Biochemist: An arginine stands out on this bacterial glycosyltransferase, a positive charge beside a hydrophobic patch formed by its helices. The target's sequence is: IQSYTLVLASYRRLLRASAPHQVQGEWSIDPNRPFIFASLGTLQGGRLGMFKQMVIACQRLNAQLLIAHCGGLDAAQEQTLRQMGDVRVTAFAPQQWVLEQADVVITHGGLNTVMDAIAAGTPMLVMPIAFDQPGVAARVCYHRLGKQLHRRARAAKIQAQLQHLLVHSDKPLRQLATELDSAGGTFKAANIVEDVLRTRQPVFAGGVHAL

The starting design is a 67-residue helical minibinder: GVEEVERRAQILADKLKSGEINTEEEGFKRLIDLGRRLMRQTTDDEVEDAVFLSMIRVYAVIRALFQ

Structural biologist: Every structure here, and every verdict on whether binding rises, falls or holds, is computed rather than measured.

Biochemist: Does Asp45→Gln disrupt the binder's association with the target?

Structural biologist: Yes, association is predicted to weaken. Asp45, on binder helix 3, only grazes that target arginine, Arg139, and glutamine does likewise. The pose shifts, but these contacts don't explain the loss. The starting sequence remains the working design.

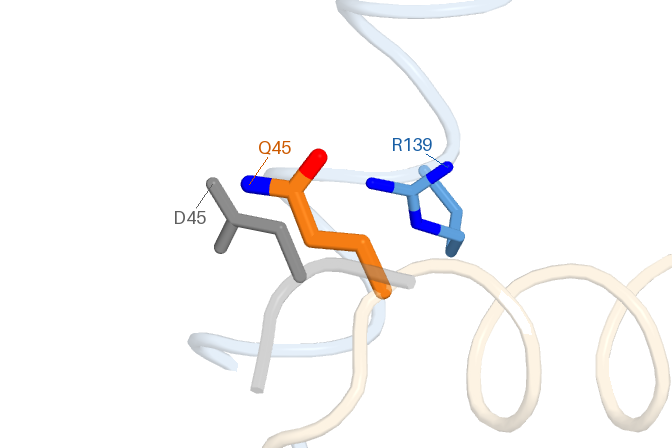
Asp45→Gln beside target Arg139, with the old side chain gray, the new one orange and target residues blue. Only one of the repeated predictions is pictured each time, with dashes for its possible hydrogen bonds; only those that persist from model to model count as bonds in the text.

Biochemist: Suppose someone swaps in Ile56→Thr. Is that an upgrade?

Structural biologist: No, a large predicted downgrade. Ile56, on helix 3, rests against target Met115 and Ile118, and with threonine no reliable pose emerges. A smaller, polar side chain probably covers that greasy surface poorly.

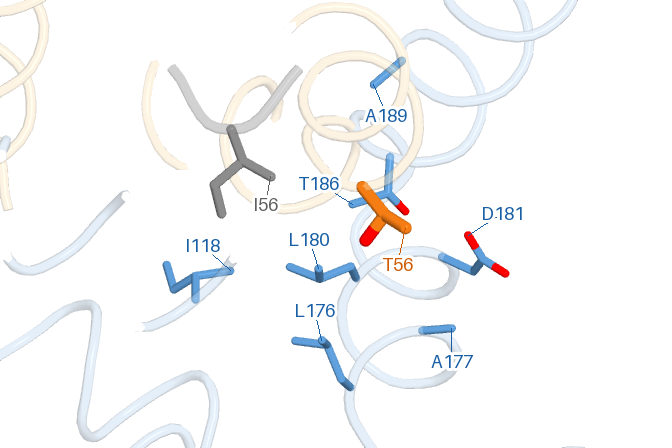
Ile56→Thr laid onto the earlier pose, with target Ile118, Leu176 and Leu180.

Biochemist: Would Ile56→Trp compromise the binder's hold?

Structural biologist: Yes, the modelled hold suffers badly. The binder again has no convincing placement. Tryptophan is hydrophobic, so I infer that its bulk doesn't fit where isoleucine does. Ile56 stays.

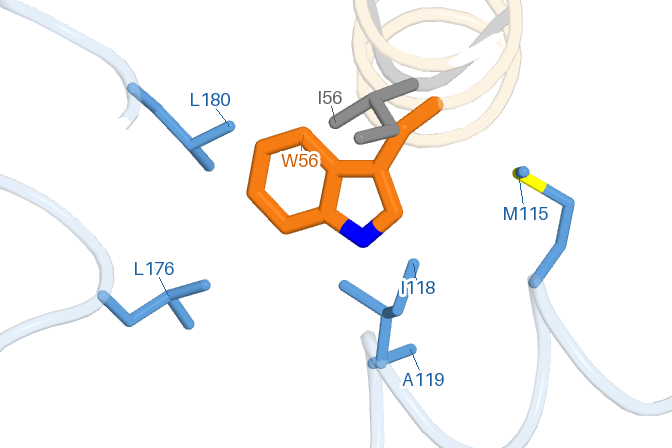
Ile56→Trp laid onto the earlier pose, with target Met115, Ile118 and Ala119.

Biochemist: Does Glu48→Gln push affinity up or down?

Structural biologist: Up, by prediction, so it enters the working design. Glu48, on helix 3, forms a salt bridge with target Arg139, whereas neutral glutamine just brushes target Gly135 and Arg139. Losing a salt bridge doesn't itself explain a gain, but the pose shifts, perhaps seating the helix better.

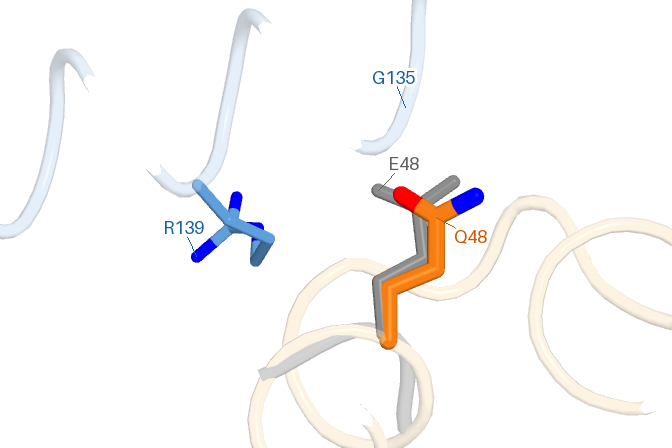
Glu48→Gln near target Gly135 and Arg139, with the old binder laid onto the new pose.

Biochemist: Briefly, what is the expected effect of Asp49→Ser + Met55→Leu?

Structural biologist: It is expected to diminish binding greatly, so neither is kept. Both sit on helix 3. Asp49 lies against target Arg139, forms a salt bridge with it and hydrogen-bonds to target His143. Serine hydrogen-bonds to both but lacks the charge. Leucine keeps methionine's packing against target Leu111 and Met115. As the pose shifts, binder Met39 loses target Asp132, and binder Arg40 loses target Phe131. I suspect the missing salt bridge, though neither mutation is isolated.

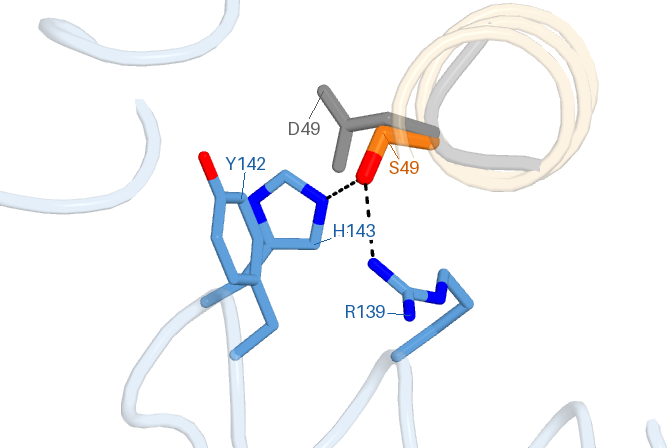
Asp49→Ser near target Arg139, Tyr142 and His143, with the old binder laid onto the new pose.

Biochemist: With Ile56→Arg, is binding tightened or loosened?

Structural biologist: Greatly loosened, the prediction says, and the mutation is dropped. In the working design, Ile56 now nestles among target Tyr11, Met115, Ile118 and Leu197. Arginine yields no dependable pose, plausibly because burying a long, charged side chain there is costly.

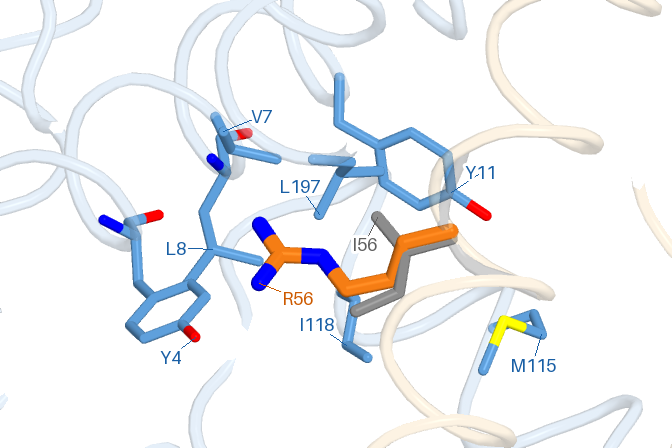
Ile56→Arg laid onto the earlier pose, with target Tyr11, Met115, Ile118 and Leu197.

Biochemist: Does Ile56→Tyr + Arg63→Met disrupt association?

Structural biologist: Yes, severely in the model, so both are discarded. Beforehand, Ile56 occupies its hydrophobic patch and Arg63, further along helix 3, leans on target Leu15. Afterwards the binder's position is uncertain. The other substitutions at 56 make tyrosine the likelier cause, but methionine may contribute.

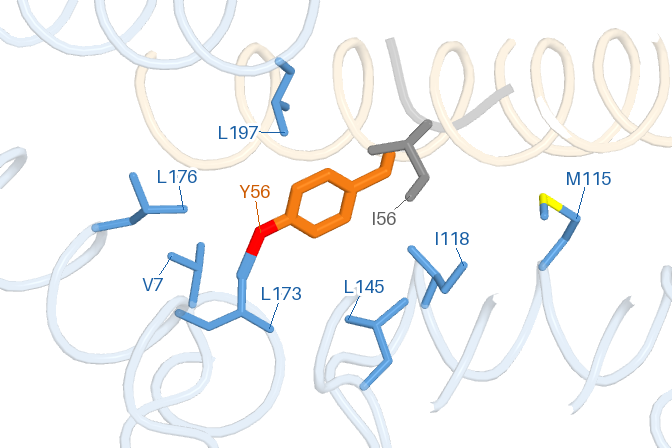
Ile56→Tyr with target Met115, Ile118, Leu145 and Leu197.

Biochemist: Suppose Gln10→Gly + Asp45→Val goes in. An upgrade?

Structural biologist: No, more of a wash for predicted binding, and the working design stands. Gln10, on helix 1, skims target Arg198, while glycine makes no lasting contact. Asp45 has a salt bridge to target Arg139 in the current pose, and valine hardly reaches that residue. This bridge seems dispensable, at least in this pairing.

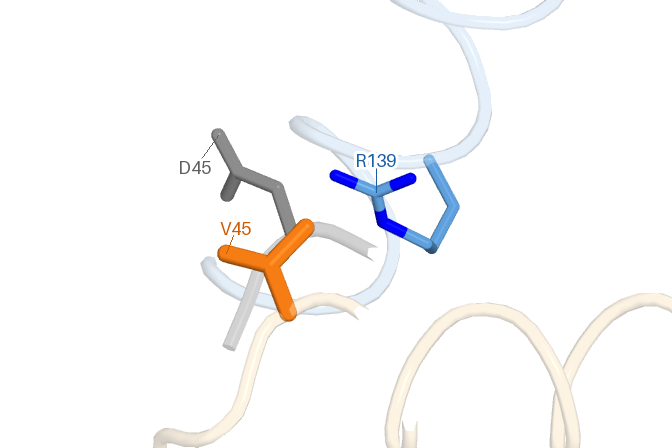
Asp45→Val beside target Arg139.

Biochemist: Is Ile32→Ala + Phe52→Trp likely to compromise the hold?

Structural biologist: Yes, the computed hold is far weaker, and neither carries forward. Ile32, on helix 2, contacts target Leu111 and Asn112. Phe52, on helix 3, is surrounded by target Val114, Met115, Ile118, Arg139, Val140, His143 and Leu145. The new design has no trustworthy pose. Tryptophan may overfill that pocket, although alanine also removes packing surface.

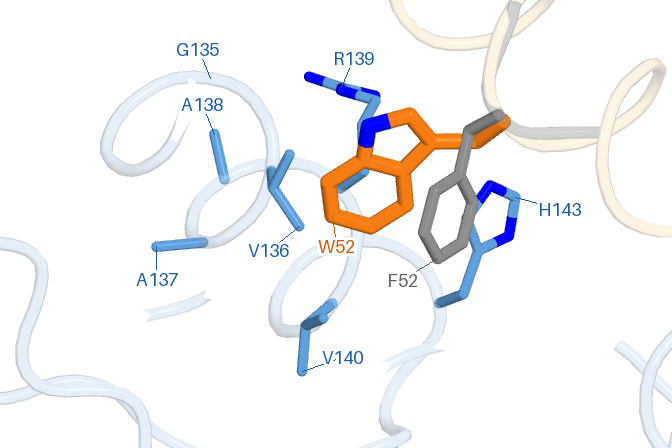
Phe52→Trp laid onto the earlier pose, with target Val136, Arg139, Val140 and His143.

Biochemist: In your opinion, does Met39→Arg move affinity up or down?

Structural biologist: Sharply down, as modelled, so it is set aside. Met39, on helix 2, lies over target Asp132, Gly135 and Val136. Arginine makes only glancing contact with target Gly135, Val136 and Arg139, whose like charge may repel it. The shifted pose gains a salt bridge from binder Arg63 to target Asp116, but binder Ile32 loses target Asn112, and binder Arg40 loses target Phe131 and Asp132.

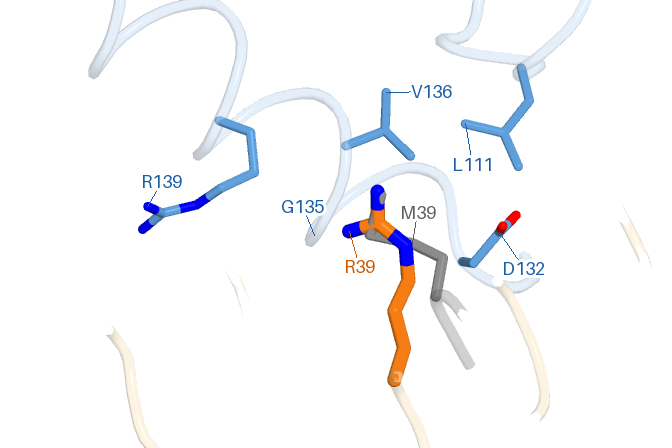
Met39→Arg with target Asp132, Gly135, Val136 and Arg139.

Biochemist: What effect should I expect from Arg36→Glu + Met39→Phe?

Structural biologist: It is expected to enhance binding, and both join the working design. With a shift in pose, phenylalanine keeps methionine's contacts and adds target Leu111 and Arg139. Its flat ring may suit the space over target Gly135, which has no side chain. Also on helix 2, Arg36 rests on target Asp132, while glutamate puts a like charge near it. That looks unfavorable, so phenylalanine may supply the gain, but no design separates them.

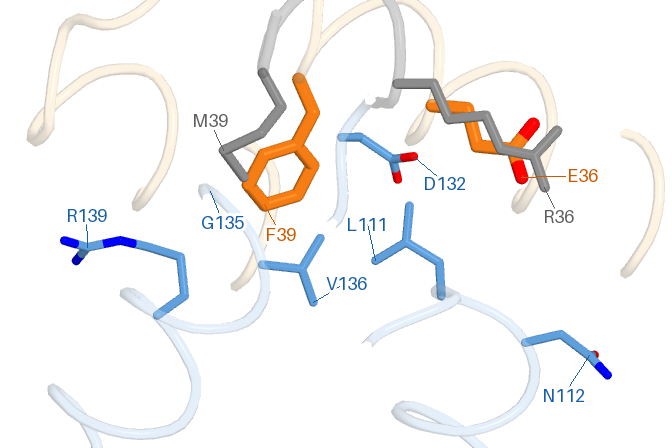
Arg36→Glu + Met39→Phe with target Leu111, Asp132, Gly135, Val136 and Arg139.

Biochemist: Does Arg63→Glu tighten binding or loosen it?

Structural biologist: It loosens predicted binding a great deal, so arginine stays. Either side chain scarcely meets target Ala119, yet the binder adopts a different pose. The charge reversal may matter, but the local contacts don't show how.

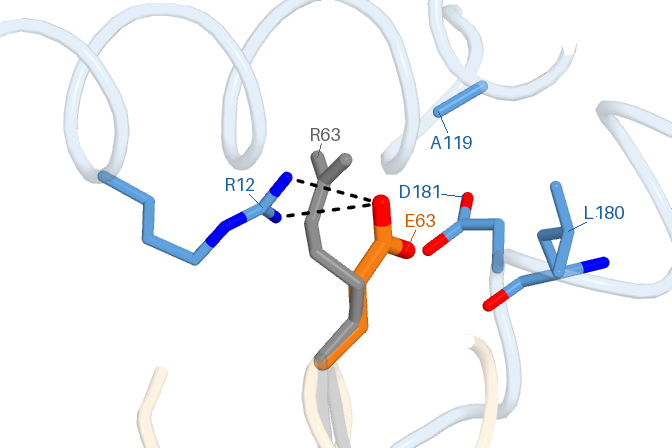
Arg63→Glu with target Arg12, Ala119, Leu180 and Asp181, the old binder laid onto the new pose.

Biochemist: Does Asn22→Ser + Ile32→Ser disrupt association?

Structural biologist: No, computed association is about the same, and neither is adopted. Binder position 22 lies in a loop, without persistent target contact either way. Ser32 only brushes target Leu111 and Asn112, where isoleucine packs. The pose shifts, with binder Glu36 settling against target Asp132 and binder Met55 leaving target Leu111 and Met115.

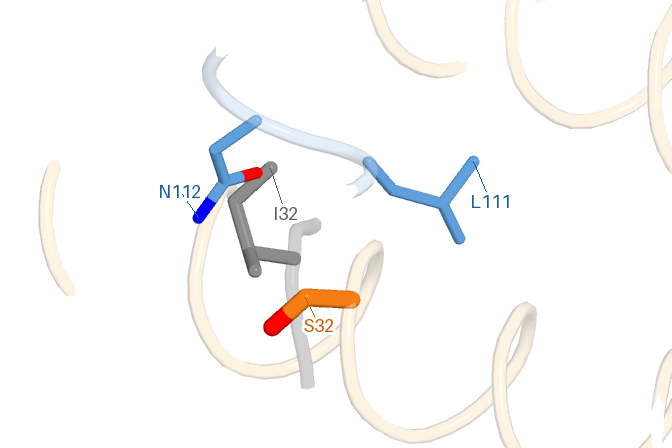
Ile32→Ser beside target Leu111 and Asn112.

Biochemist: Would swapping in Lys17→Leu be an upgrade?

Structural biologist: No, a predicted wash, and lysine remains. Lys17, on helix 1, lightly touches target Phe187, and leucine finds no stable partner in the shifted pose. The position looks peripheral.

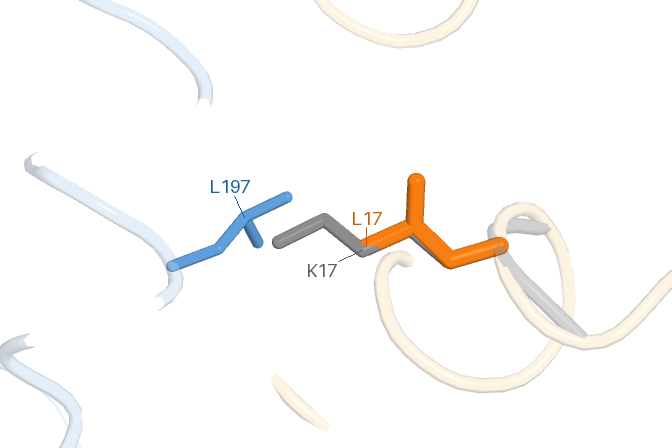
Lys17→Leu with target Leu197, the old binder laid onto the new pose.

Biochemist: Would Ile32→Ser alone compromise the hold?

Structural biologist: Unlikely; the modelled hold stays about the same, and the working design keeps isoleucine. Contact with target Leu111 and Asn112 again thins. Binder Phe39 loses target Leu111, and binder Met55 loses target Leu111 and Met115, while binder Glu36 gains packing against target Asp132. Close packing around Leu111 appears negotiable.

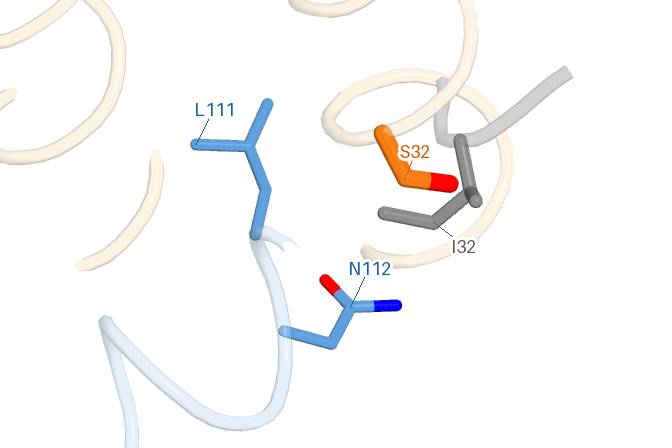
Ile32→Ser on its own, beside target Leu111 and Asn112.

Biochemist: Which design comes out best overall?

Structural biologist: The one carrying Arg36→Glu + Met39→Phe + Glu48→Gln. It is predicted to bind far better than the start, with a confidently modelled interface. Its sequence is: GVEEVERRAQILADKLKSGEINTEEEGFKRLIDLGERLFRQTTDDEVQDAVFLSMIRVYAVIRALFQ

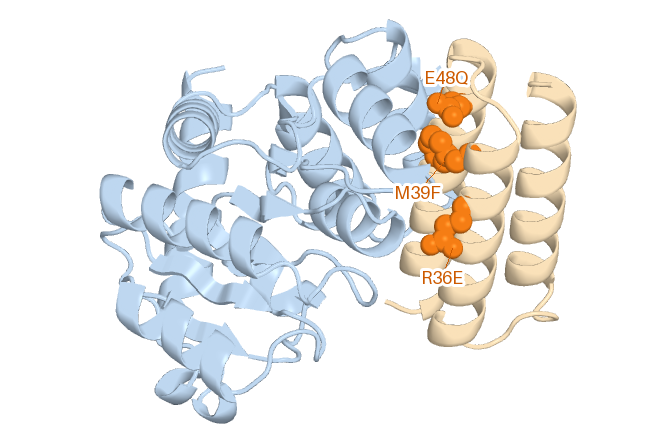
The final complex, with the target pale blue, the binder pale orange and the side chains of binder Glu36, Phe39 and Gln48 as orange spheres.

Biochemist: So what does this target want from a binder?

Structural biologist: The predictions favor a closely fitted hydrophobic face on binder helix 3, with Phe52 in its pocket and Ile56 against target Met115, Ile118 and Leu197. Polar contacts flank that core: binder Asp49 pairs with target Arg139 and His143, and binder Tyr59, never varied, hydrogen-bonds to target Asp116. They also favor neutral glutamine over glutamate at binder position 48, and an aromatic ring at 39 over target Gly135 and Val136, seen only alongside binder Glu36.

On the binder, they disfavor polar, charged or bulky aromatic replacements at 56, arginine at 39, glutamate at 63 and, in the starting design, glutamine at 45. Serine at 49 and tryptophan at 52 are suspect, though each appears only with a second mutation. Positions 10, 17, 22 and 32 look more forgiving, each accepting a substitution with little change in predicted binding.